# Mutational analysis of a nanobody against a Chloroflexota nucleoside 2-deoxyribosyltransferase

The target is a nucleoside 2-deoxyribosyltransferase from Chloroflexota, and the binder is a nanobody (VHH).

Target sequence: MSKIIKAREPFEEGFSVFLSGSVAGHDWRAGLVKRLKDRDIIFLDPRSDDYSSLKMTADDPTFREQVEWEGNGLEQASLIAMYFNHDSAAPITLLEFGLFARSGRLIVRCPKEYKYKAHVDVLCSRFGIEQVGTLDELASSILTRYSKTGRK

Starting nanobody: QVQLVESGGGLVQAGGSLRLSCAASGSIFRILYMGWYRQAPGKERELVAAIFNDGSTNYADSVKGRFTISRDNAKNTVYLQMNSLKPEDTAVYYCNFDVLRPSGGLLKLDEYWGKGTPVTVSS

This is the structural model for those sequences.
């Protein structure tokens, strides 16, 4: 069975997928987890119930913990599922894309209507990053990679 | 399109050796996984050995110490050296690659299977 580790919770060993991307619109994270729920996959979900109440400053201890947790999760995850949506500029997602483009661990979903689609496409080609078109394809790609690690 | 071509199967006596090869051709950006599977009559297909893009390997317990997987990335080829063969190793051997390939300006991950090469180990 899959497990969800939310922002600022302790990490666990195992095959993990960091859920980077848009929080606007349809809950793609819930959809992805549902498709893969019968696998021993750890989903790292950076959302938190109190995010809107955080002071967005580097010296606020809780905000710093949030950003450090995100960074640590991206560094250690087996895969990074990166989901862009047409109705969000997603500047933090683009920052994470740039930081981890060379990692070999990104799988990107970027819709045709996304404002910066062309940049994402060119850089994905440059850095050898797989792109998928749908949530089903994202789940299938994760499953393929998960199944080859010898995990169930 | 990507095609996998296996070679090196055949008939061998118990205790003997065979070397299988599987080469990929076509539009290939990168191969993320190269694996050997086998299927004996009436049994399900099982993993024999795999090699990942980072060079790490995985072997079925039944072949550890007898079989060795290796690769030549310049030739997009995987090898399986099978030593100390037993009648229980008799099966059709299939190679399986996960290939990141160009498609419409993007990179897509696709899985490919060889047609299989029969191996018979006589007692």
């Amino acid at each position: 069975m899959s497990k969800i580790i939310k922002a600022r919770e302790p990490f666990e060993e195992g095959f993990s997928v960091f859920l980077s991307g848009s929080v606007a619109g349809h809950d793609w994270r819930a959809g992805l987890v549902k498709r893969l729920k019968d696998r021993d996959i750890i989903f790292l979900d950076p959302r938190s119930d109190d995010y809107s109440s955080l002071k967005m400053t580097a010296d606020d201890p809780t905000f710093r913990e949030q950003v450090e947790w995100e960074g640590n999760g991206l560094e250690q995850a087996s895969l990074i599922a990166m989901y862009f949506n047409h109705d969000s500029a997603a500047p933090i997602t683009l920052l994470e894309f740039g930081l981890f483009a060379r990692s070999g661990r990104l799988i990107v979903r970027c819709p045709k209507e996304y404002k910066y689609k062309a940049h994402v496409d060119v850089l994905c080609s440059r850095f050898g990053i797989e792109q998928v078109g749908t949530l089903d394809e994202l789940a299938s790609s994760i499953l393929t990679r998960y199944s080859k690690t010898g995990r169930k | 399109q990507v095609q996998l071509v296996e070679s090196g199967g055949g008939l061998v006596q118990a205790g003997g050796s065979l070397r299988l090869s599987c080469a990929a051709s076509g539009s290939i950006f990168r191969i993320l996984y190269m694996g050997w599977y086998r299927q004996a009559p009436g049994k399900e297909r099982e993993l024999v050995a795999a090699i990942f893009n980072d060079g790490s390997t995985n072997y079925a317990d039944s072949v550890k110490g007898r079989f060795t997987i290796s690769r030549d990335n310049a030739k997009n080829t995987v090898y399986l050296q099978m030593n100390s063969l037993k009648p229980e190793d008799t099966a059709v051997y299939y190679c399986n690659f996960d290939v990141l390939r160009p498609s419409g300006g993007l990179l897509k991950l696709d899985e490919y299977w060889g047609k299989g090469t029969p191996v018979t180990v006589s007692s």

The site lies near the target's C terminus, where a loop from Gly128 to Gly133 connects a helix bearing Ser125 to another bearing Arg145 and Lys148. The starting nanobody meets the loop mainly through CDR3 and approaches target Lys148 with all three CDRs. Residues are numbered sequentially along each chain, without an antibody numbering scheme.

The structures and all effects on binding are a model's predictions, presumably reasonable but never measured. Each variant is made from and compared with the current lead, initially the starting design. All mutations are in the binder.

## L32D and L107S

The L32D, L107S variant ranks far lower than the starting design and is dropped. In the lead, CDR1 Leu32 grazes target Arg145, while CDR3 Leu107 rests on target Gly128 and pairs its backbone with that of Gln131. Serine offers much less nonpolar surface to cover the loop, but the variant cannot be placed reliably, and the effects of the two mutations remain unresolved.

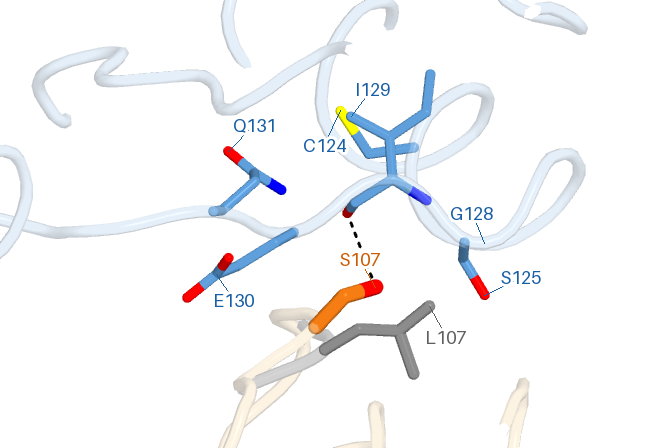
L107S, with the old side chain in gray, the new one in orange, and target residues including Gly128 and Gln131 in blue. The close-ups each come from a single predicted structure, whose polar contacts are dashed; a bond that most other predictions lack is treated as absent in the text.

## F29S, L100Y and L106I

Together, F29S, L100Y and L106I are predicted to impair binding severely, so the lead is unchanged. The original side chains all lie against the target: CDR1 Phe29 on Gly128, CDR3 Leu100 on Glu130, and CDR3 Leu106 on Asp121 and Gln131. Reshaping them at once may spoil the fit, although no dependable complex emerges to show how.

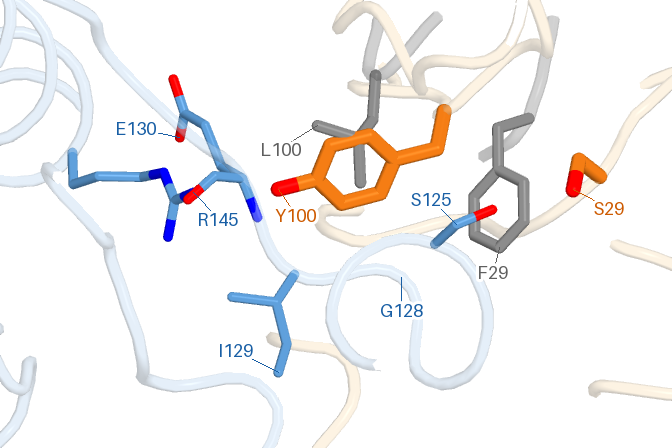
L100Y and F29S near target Ser125, Gly128, Glu130 and Arg145.

## F29D, R30I and L107I

Combining F29D, R30I and L107I gives a much lower rank, and the starting design stays. In the lead, binder Phe29 and Leu107 cover target Gly128, and binder Arg30 brushes Phe127 and Gly128. The variant's binding mode is uncertain. A carboxylate near the loop's carbonyls or a β-branched residue at 107 could be unfavorable, but no mutation is isolated.

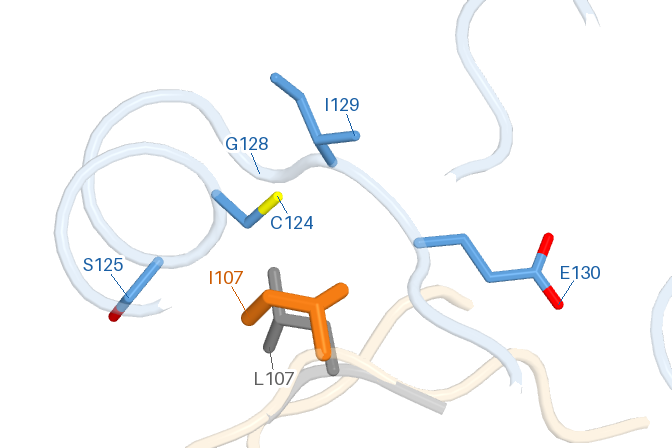
L107I beside target Cys124, Ser125 and Gly128 to Glu130.

## F29L and F52L

F29L with F52L ranks far lower and is not kept. Binder Phe29 originally lies on target Gly128, and CDR2 Phe52 against target Lys148. Leucine preserves hydrophobicity but lacks the broad face of a ring, which may matter at either position. The model finds no convincing arrangement for the new side chains.

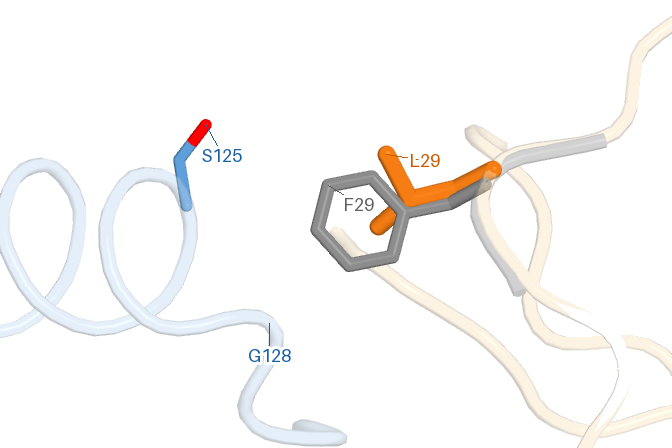
F29L next to target Ser125 and Gly128.

## L107F and K108R

The pair L107F and K108R is predicted to impair binding greatly and is discarded. In the lead, binder Leu107 and Lys108 both hydrogen-bond to the backbone of target Gln131. Bulkier side chains might disturb this close approach, though the variant's placement is too uncertain to confirm it.

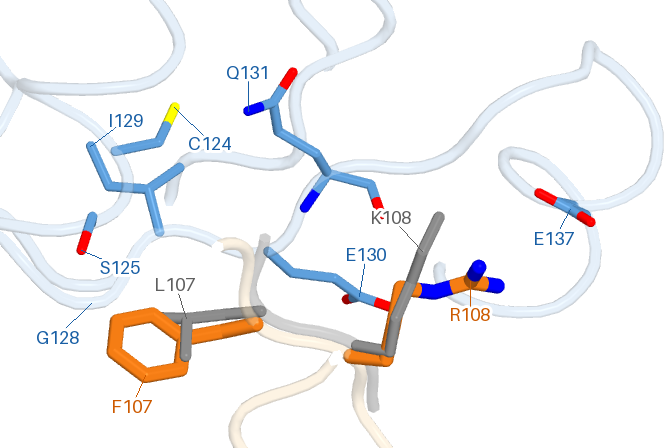
L107F and K108R with target Ser125, Gly128 to Gln131 and Glu137.

## Y33I, L106M and E111N

The variant carrying Y33I, L106M and E111N ranks higher and becomes the current lead. CDR1 Ile33 lies against target Lys148, as the tyrosine did. Binder Met106 keeps the contact with target Gln131 but not Asp121, and CDR3 Asn111 only skims Lys148, giving up the glutamate's salt bridge.

Elsewhere, CDR2 Asn58 gains a hydrogen bond to the target's Lys148 backbone and packing against Thr149, and binder Leu107 reaches Ser125. Binder Lys108 loses its hydrogen bond to Gln131, and binder Leu109 its contact with Arg145. The nanobody may settle into a fit that outweighs these losses, but no single mutation can be credited.

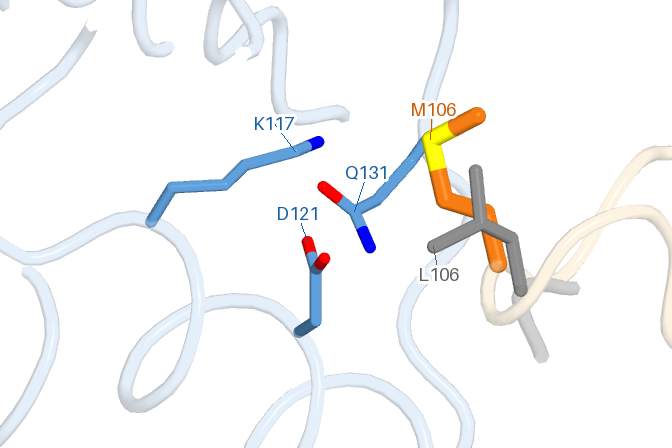
L106M among target Lys117, Asp121 and Gln131.

## D98N, L107I and K108S

With D98N, L107I and K108S, the design ranks lower than the current lead, which is retained. The nanobody moves to a different pose. CDR3 Asp98 had formed a salt bridge with target Lys148, whereas Asn98 hydrogen-bonds to target Glu65. The backbone of binder Ile107 bonds to target Asn72 and Gln76, and binder Ser108 to the backbone of target Phe11. Neutralizing Asp98 plausibly removes an anchor for the original site, although the other mutations may contribute.

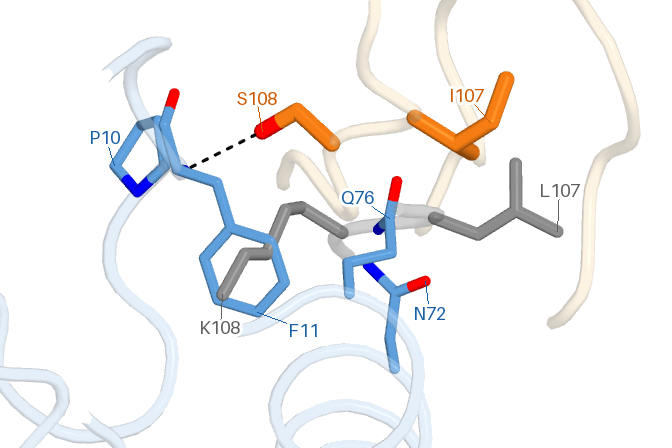
L107I and K108S, with the old binder laid onto the new pose, near target Pro10, Phe11, Asn72 and Gln76.

## L100V and L107N

L100V plus L107N is predicted to impair binding strongly, and neither is carried forward. Binder Val100 touches target Gly128 in place of Glu130. Binder Asn107 keeps the backbone pairing with Gln131 and adds hydrogen bonds, including to the target backbone at Cys124 and Ile129, but loses leucine's packing on Ser125 and Gly128. Binder Arg30 also gains a bond to the Phe127 backbone. Polar groups must shed water to form such bonds, so these gains may not repay the lost nonpolar packing.

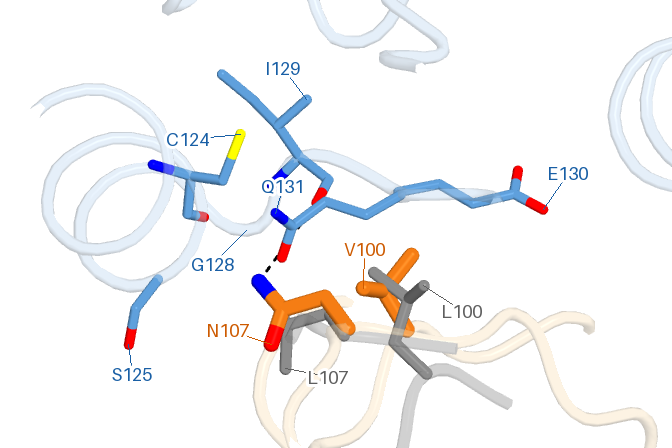
L107N and L100V against target Cys124, Ser125 and Gly128 to Gln131.

## D98N and M106K

The D98N, M106K variant ranks far lower and is set aside. It removes the charge with which binder Asp98 pairs with target Lys148, and puts a cation where binder Met106 rests on Gln131. Either change could be costly, and no trustworthy pose is available to distinguish them.

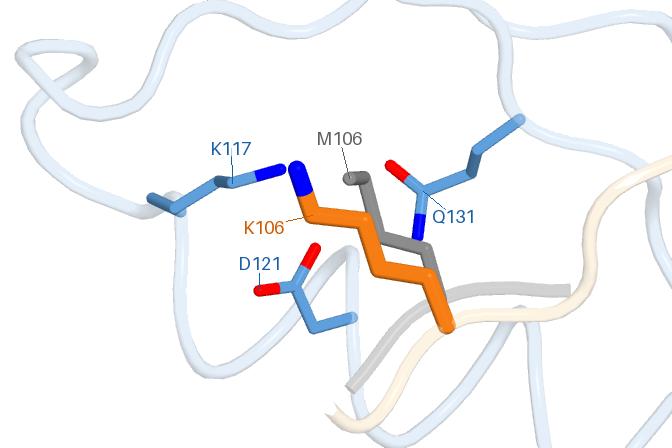
M106K near target Lys117, Asp121 and Gln131.

## R30I and D110Q

R30I with D110Q is predicted to improve binding, and both enter the current lead. Binder Arg30 only grazed target Phe127 and Gly128, whereas Ile30 sits against Gly128. Glycine leaves its backbone accessible, which may suit a compact nonpolar neighbor. CDR3 position 110 has no persistent target contact before or after, but an indirect effect of removing its charge cannot be excluded.

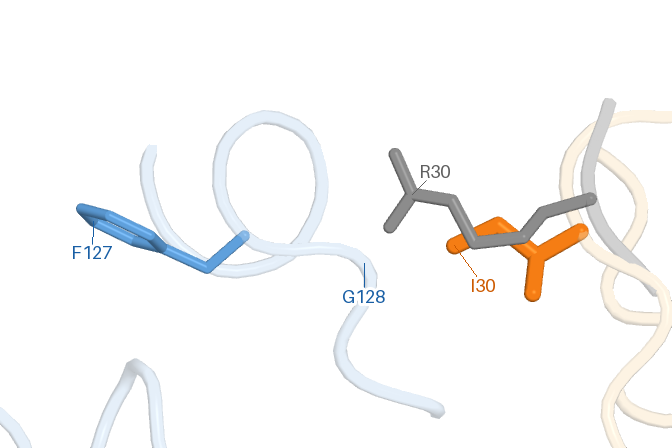
R30I beside target Phe127 and Gly128.

## L32N, N58G and L100A

Introducing L32N, N58G and L100A lowers the rank sharply, leaving the lead in place. Binder Gly58 loses the asparagine's hydrogen bonds to the target backbone at Lys148 and Thr149, and binder Ala100 no longer reaches Glu130. Position 32 stays in marginal contact with target Arg145. New packing appears, from binder Ala50, Phe52 and Asn53 to target Lys148, Arg145 and Gly104 respectively, but apparently does not compensate for the shortened side chains.

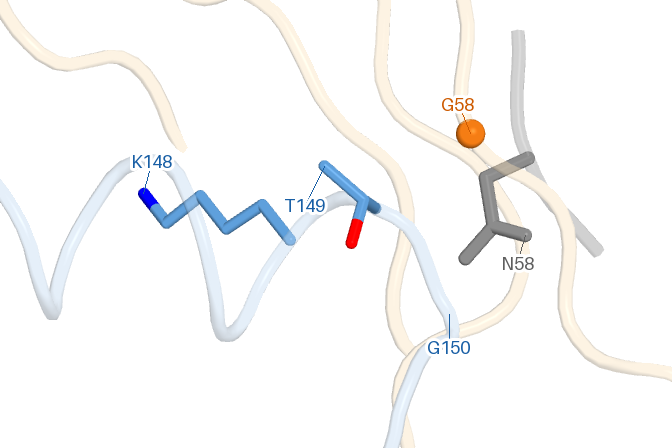
N58G with target Lys148, Thr149 and Gly150.

## N58D and N111D

The double mutation N58D, N111D ranks far lower and is dropped. Binder Asp58 still lies against target Thr149 but loses the backbone hydrogen bonds, and binder Asp111 loses even light contact with Lys148. Asparagine's amide can donate a hydrogen bond to carbonyls at a helix end, whereas a carboxylate cannot. This difference may explain part of the decline.

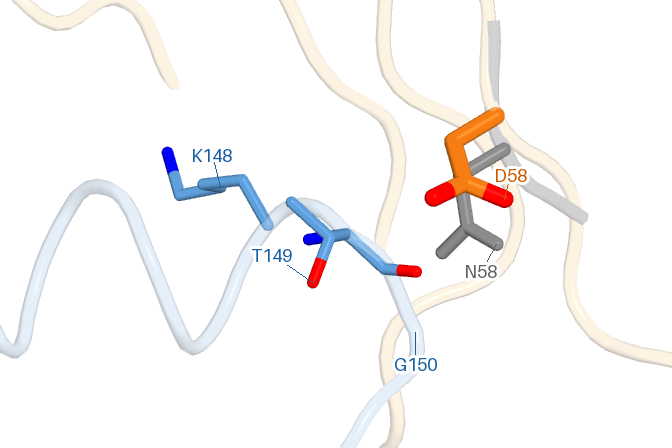
N58D near target Lys148, Thr149 and Gly150.

## I30L and L100I

I30L and L100I together are predicted to impair binding, so the lead stands. Binder Leu30 leaves target Gly128, and binder Ile100 trades packing on Glu130 for a glancing contact with Gly128. Binder Phe29 moves onto Gly128, while Leu107 loses contact with target Ile129. Because both mutations exchange isomers, the result suggests that branching matters here as well as hydrophobicity.

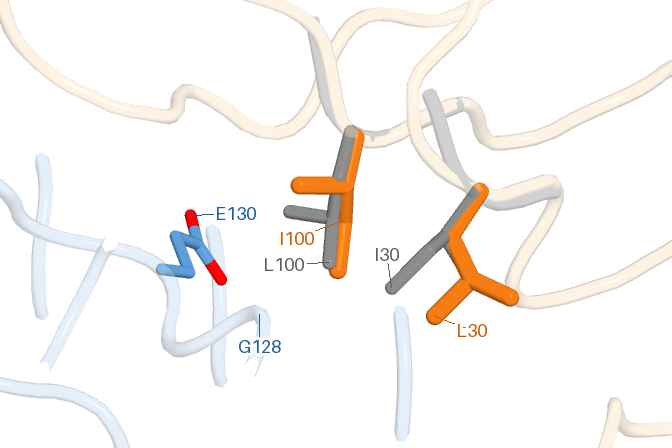
L100I and I30L with target Gly128 and Glu130.

## F29R and D54N

The F29R, D54N variant ranks higher and is adopted as the current lead. Binder Phe29 had only slight contact with target Ser125 and Gly128 in the preceding lead, while Arg29 hydrogen-bonds to the backbone of Ser125 and Arg126. A long, positively charged donor plausibly suits the carbonyls exposed at this helix's C-terminal end. CDR2 position 54 makes no lasting contact in either form, and its contribution is unresolved.

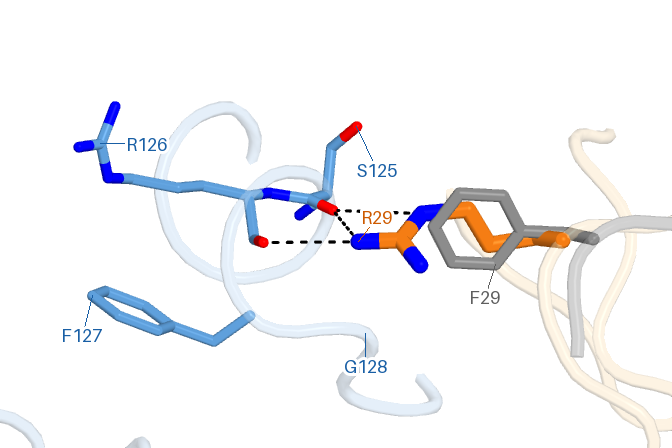
F29R alongside target Ser125, Arg126, Phe127 and Gly128.

## L107I and N111D

Pairing L107I with N111D gives a lower rank, and neither is kept. Binder Ile107 preserves the backbone pairing with target Gln131 and the contact with Ile129, but meets Ser125 and Glu130 instead of Gly128. Binder Ile30 also leaves Gly128, and Asp111 no longer brushes target Lys148. Uncovering the glycine may cost more than binder Lys108 recovers by bonding to the Gln131 backbone.

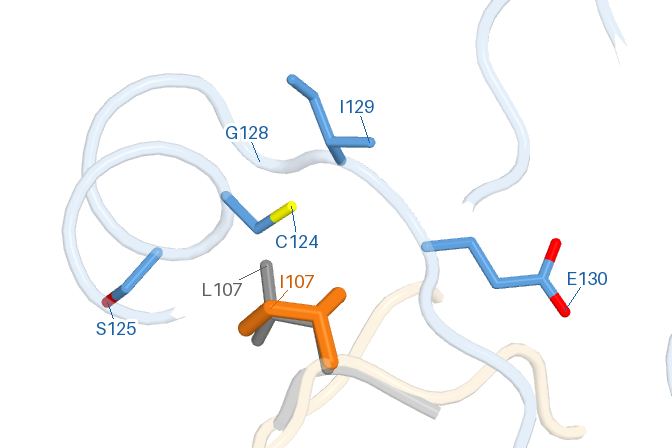
L107I among target Cys124, Ser125, Gly128, Ile129 and Glu130.

## A50D, L109R and N111D

A50D, L109R and N111D are jointly predicted to impair binding severely, and the lead is retained. CDR3 Arg109 keeps leucine's packing on target Glu130 and Thr144 and adds a salt bridge to Glu130. CDR2 Asp50, like alanine, scarcely reaches target Lys148, and binder Asp111 loses touch with it. Binder Leu107 gains contact with Ser125, while binder Phe52 loses Thr149. These contacts do not readily explain so large a decline, though partly burying an unpaired Asp50 is one possible cause.

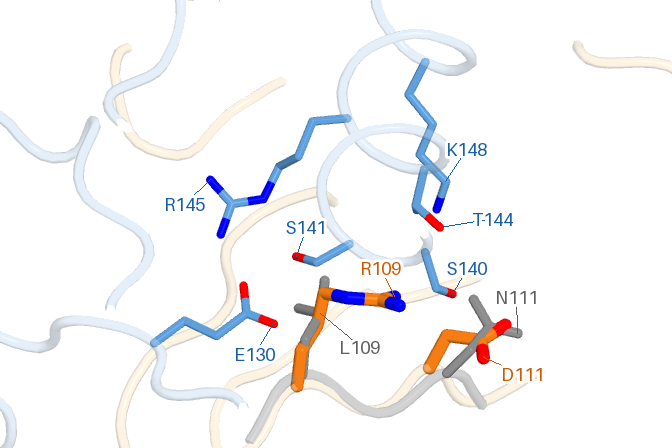
L109R and N111D near target Glu130, Thr144, Arg145 and Lys148.

## L100N and M106E

The L100N, M106E variant ranks far lower and is discarded. In the lead, binder Leu100 and Met106 rest against target Glu130 and Gln131. Polar replacements may be poorer partners for the aliphatic parts of these residues, but the complex is too uncertain to assign new contacts.

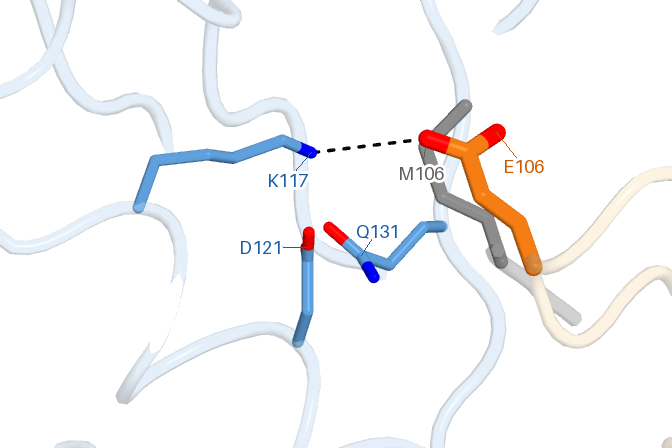
M106E beside target Lys117, Asp121 and Gln131.

## F29R, R30I, Y33I, D54N, L106M, D110Q and E111N combined

The best design overall is the lead obtained with F29R and D54N, which carries all seven retained mutations. It ranks far higher than the starting nanobody, and its interface is predicted with confidence.

Final nanobody: QVQLVESGGGLVQAGGSLRLSCAASGSIRIILIMGWYRQAPGKERELVAAIFNNGSTNYADSVKGRFTISRDNAKNTVYLQMNSLKPEDTAVYYCNFDVLRPSGGMLKLQNYWGKGTPVTVSS

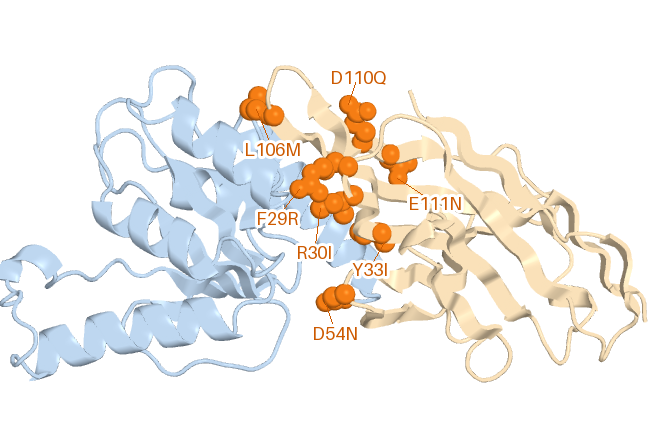
The whole final complex, with the target in pale blue, the binder in pale orange and side chains that differ from the start as orange spheres.

Along the target loop, the predictions favor nonpolar side chains of particular shapes. Binder Leu107 covers Gly128 and Ile129 while pairing its backbone with Gln131. Around it, binder Ile30 lies on Gly128, Leu100 on Glu130, Met106 on Gln131, and Leu109 on Glu130 and Thr144.

At the target's helix ends, they favor hydrogen-bond donors: binder Arg29 for the backbone of Ser125 and Arg126, and binder Asn58 for that of Lys148. The target's Lys148 side chain is flanked by binder Ile33 and Phe52 and paired with the acidic Asp98. Binder Leu32 and Ile33 also lie against target Arg145, and binder Lys108 forms a salt bridge with target Glu137.

The predictions disfavor variants that replace binder Leu100 or Leu107, even with isoleucine, neutralize Asp98, remove the Asn58 amide, charge position 106 or place aspartate at 111. Every variant combines mutations, so these preferences are inferred from recurring patterns. Added hydrogen bonds or salt bridges do not ensure a higher rank, and the favored design makes its polar contacts while keeping the target loop closely covered.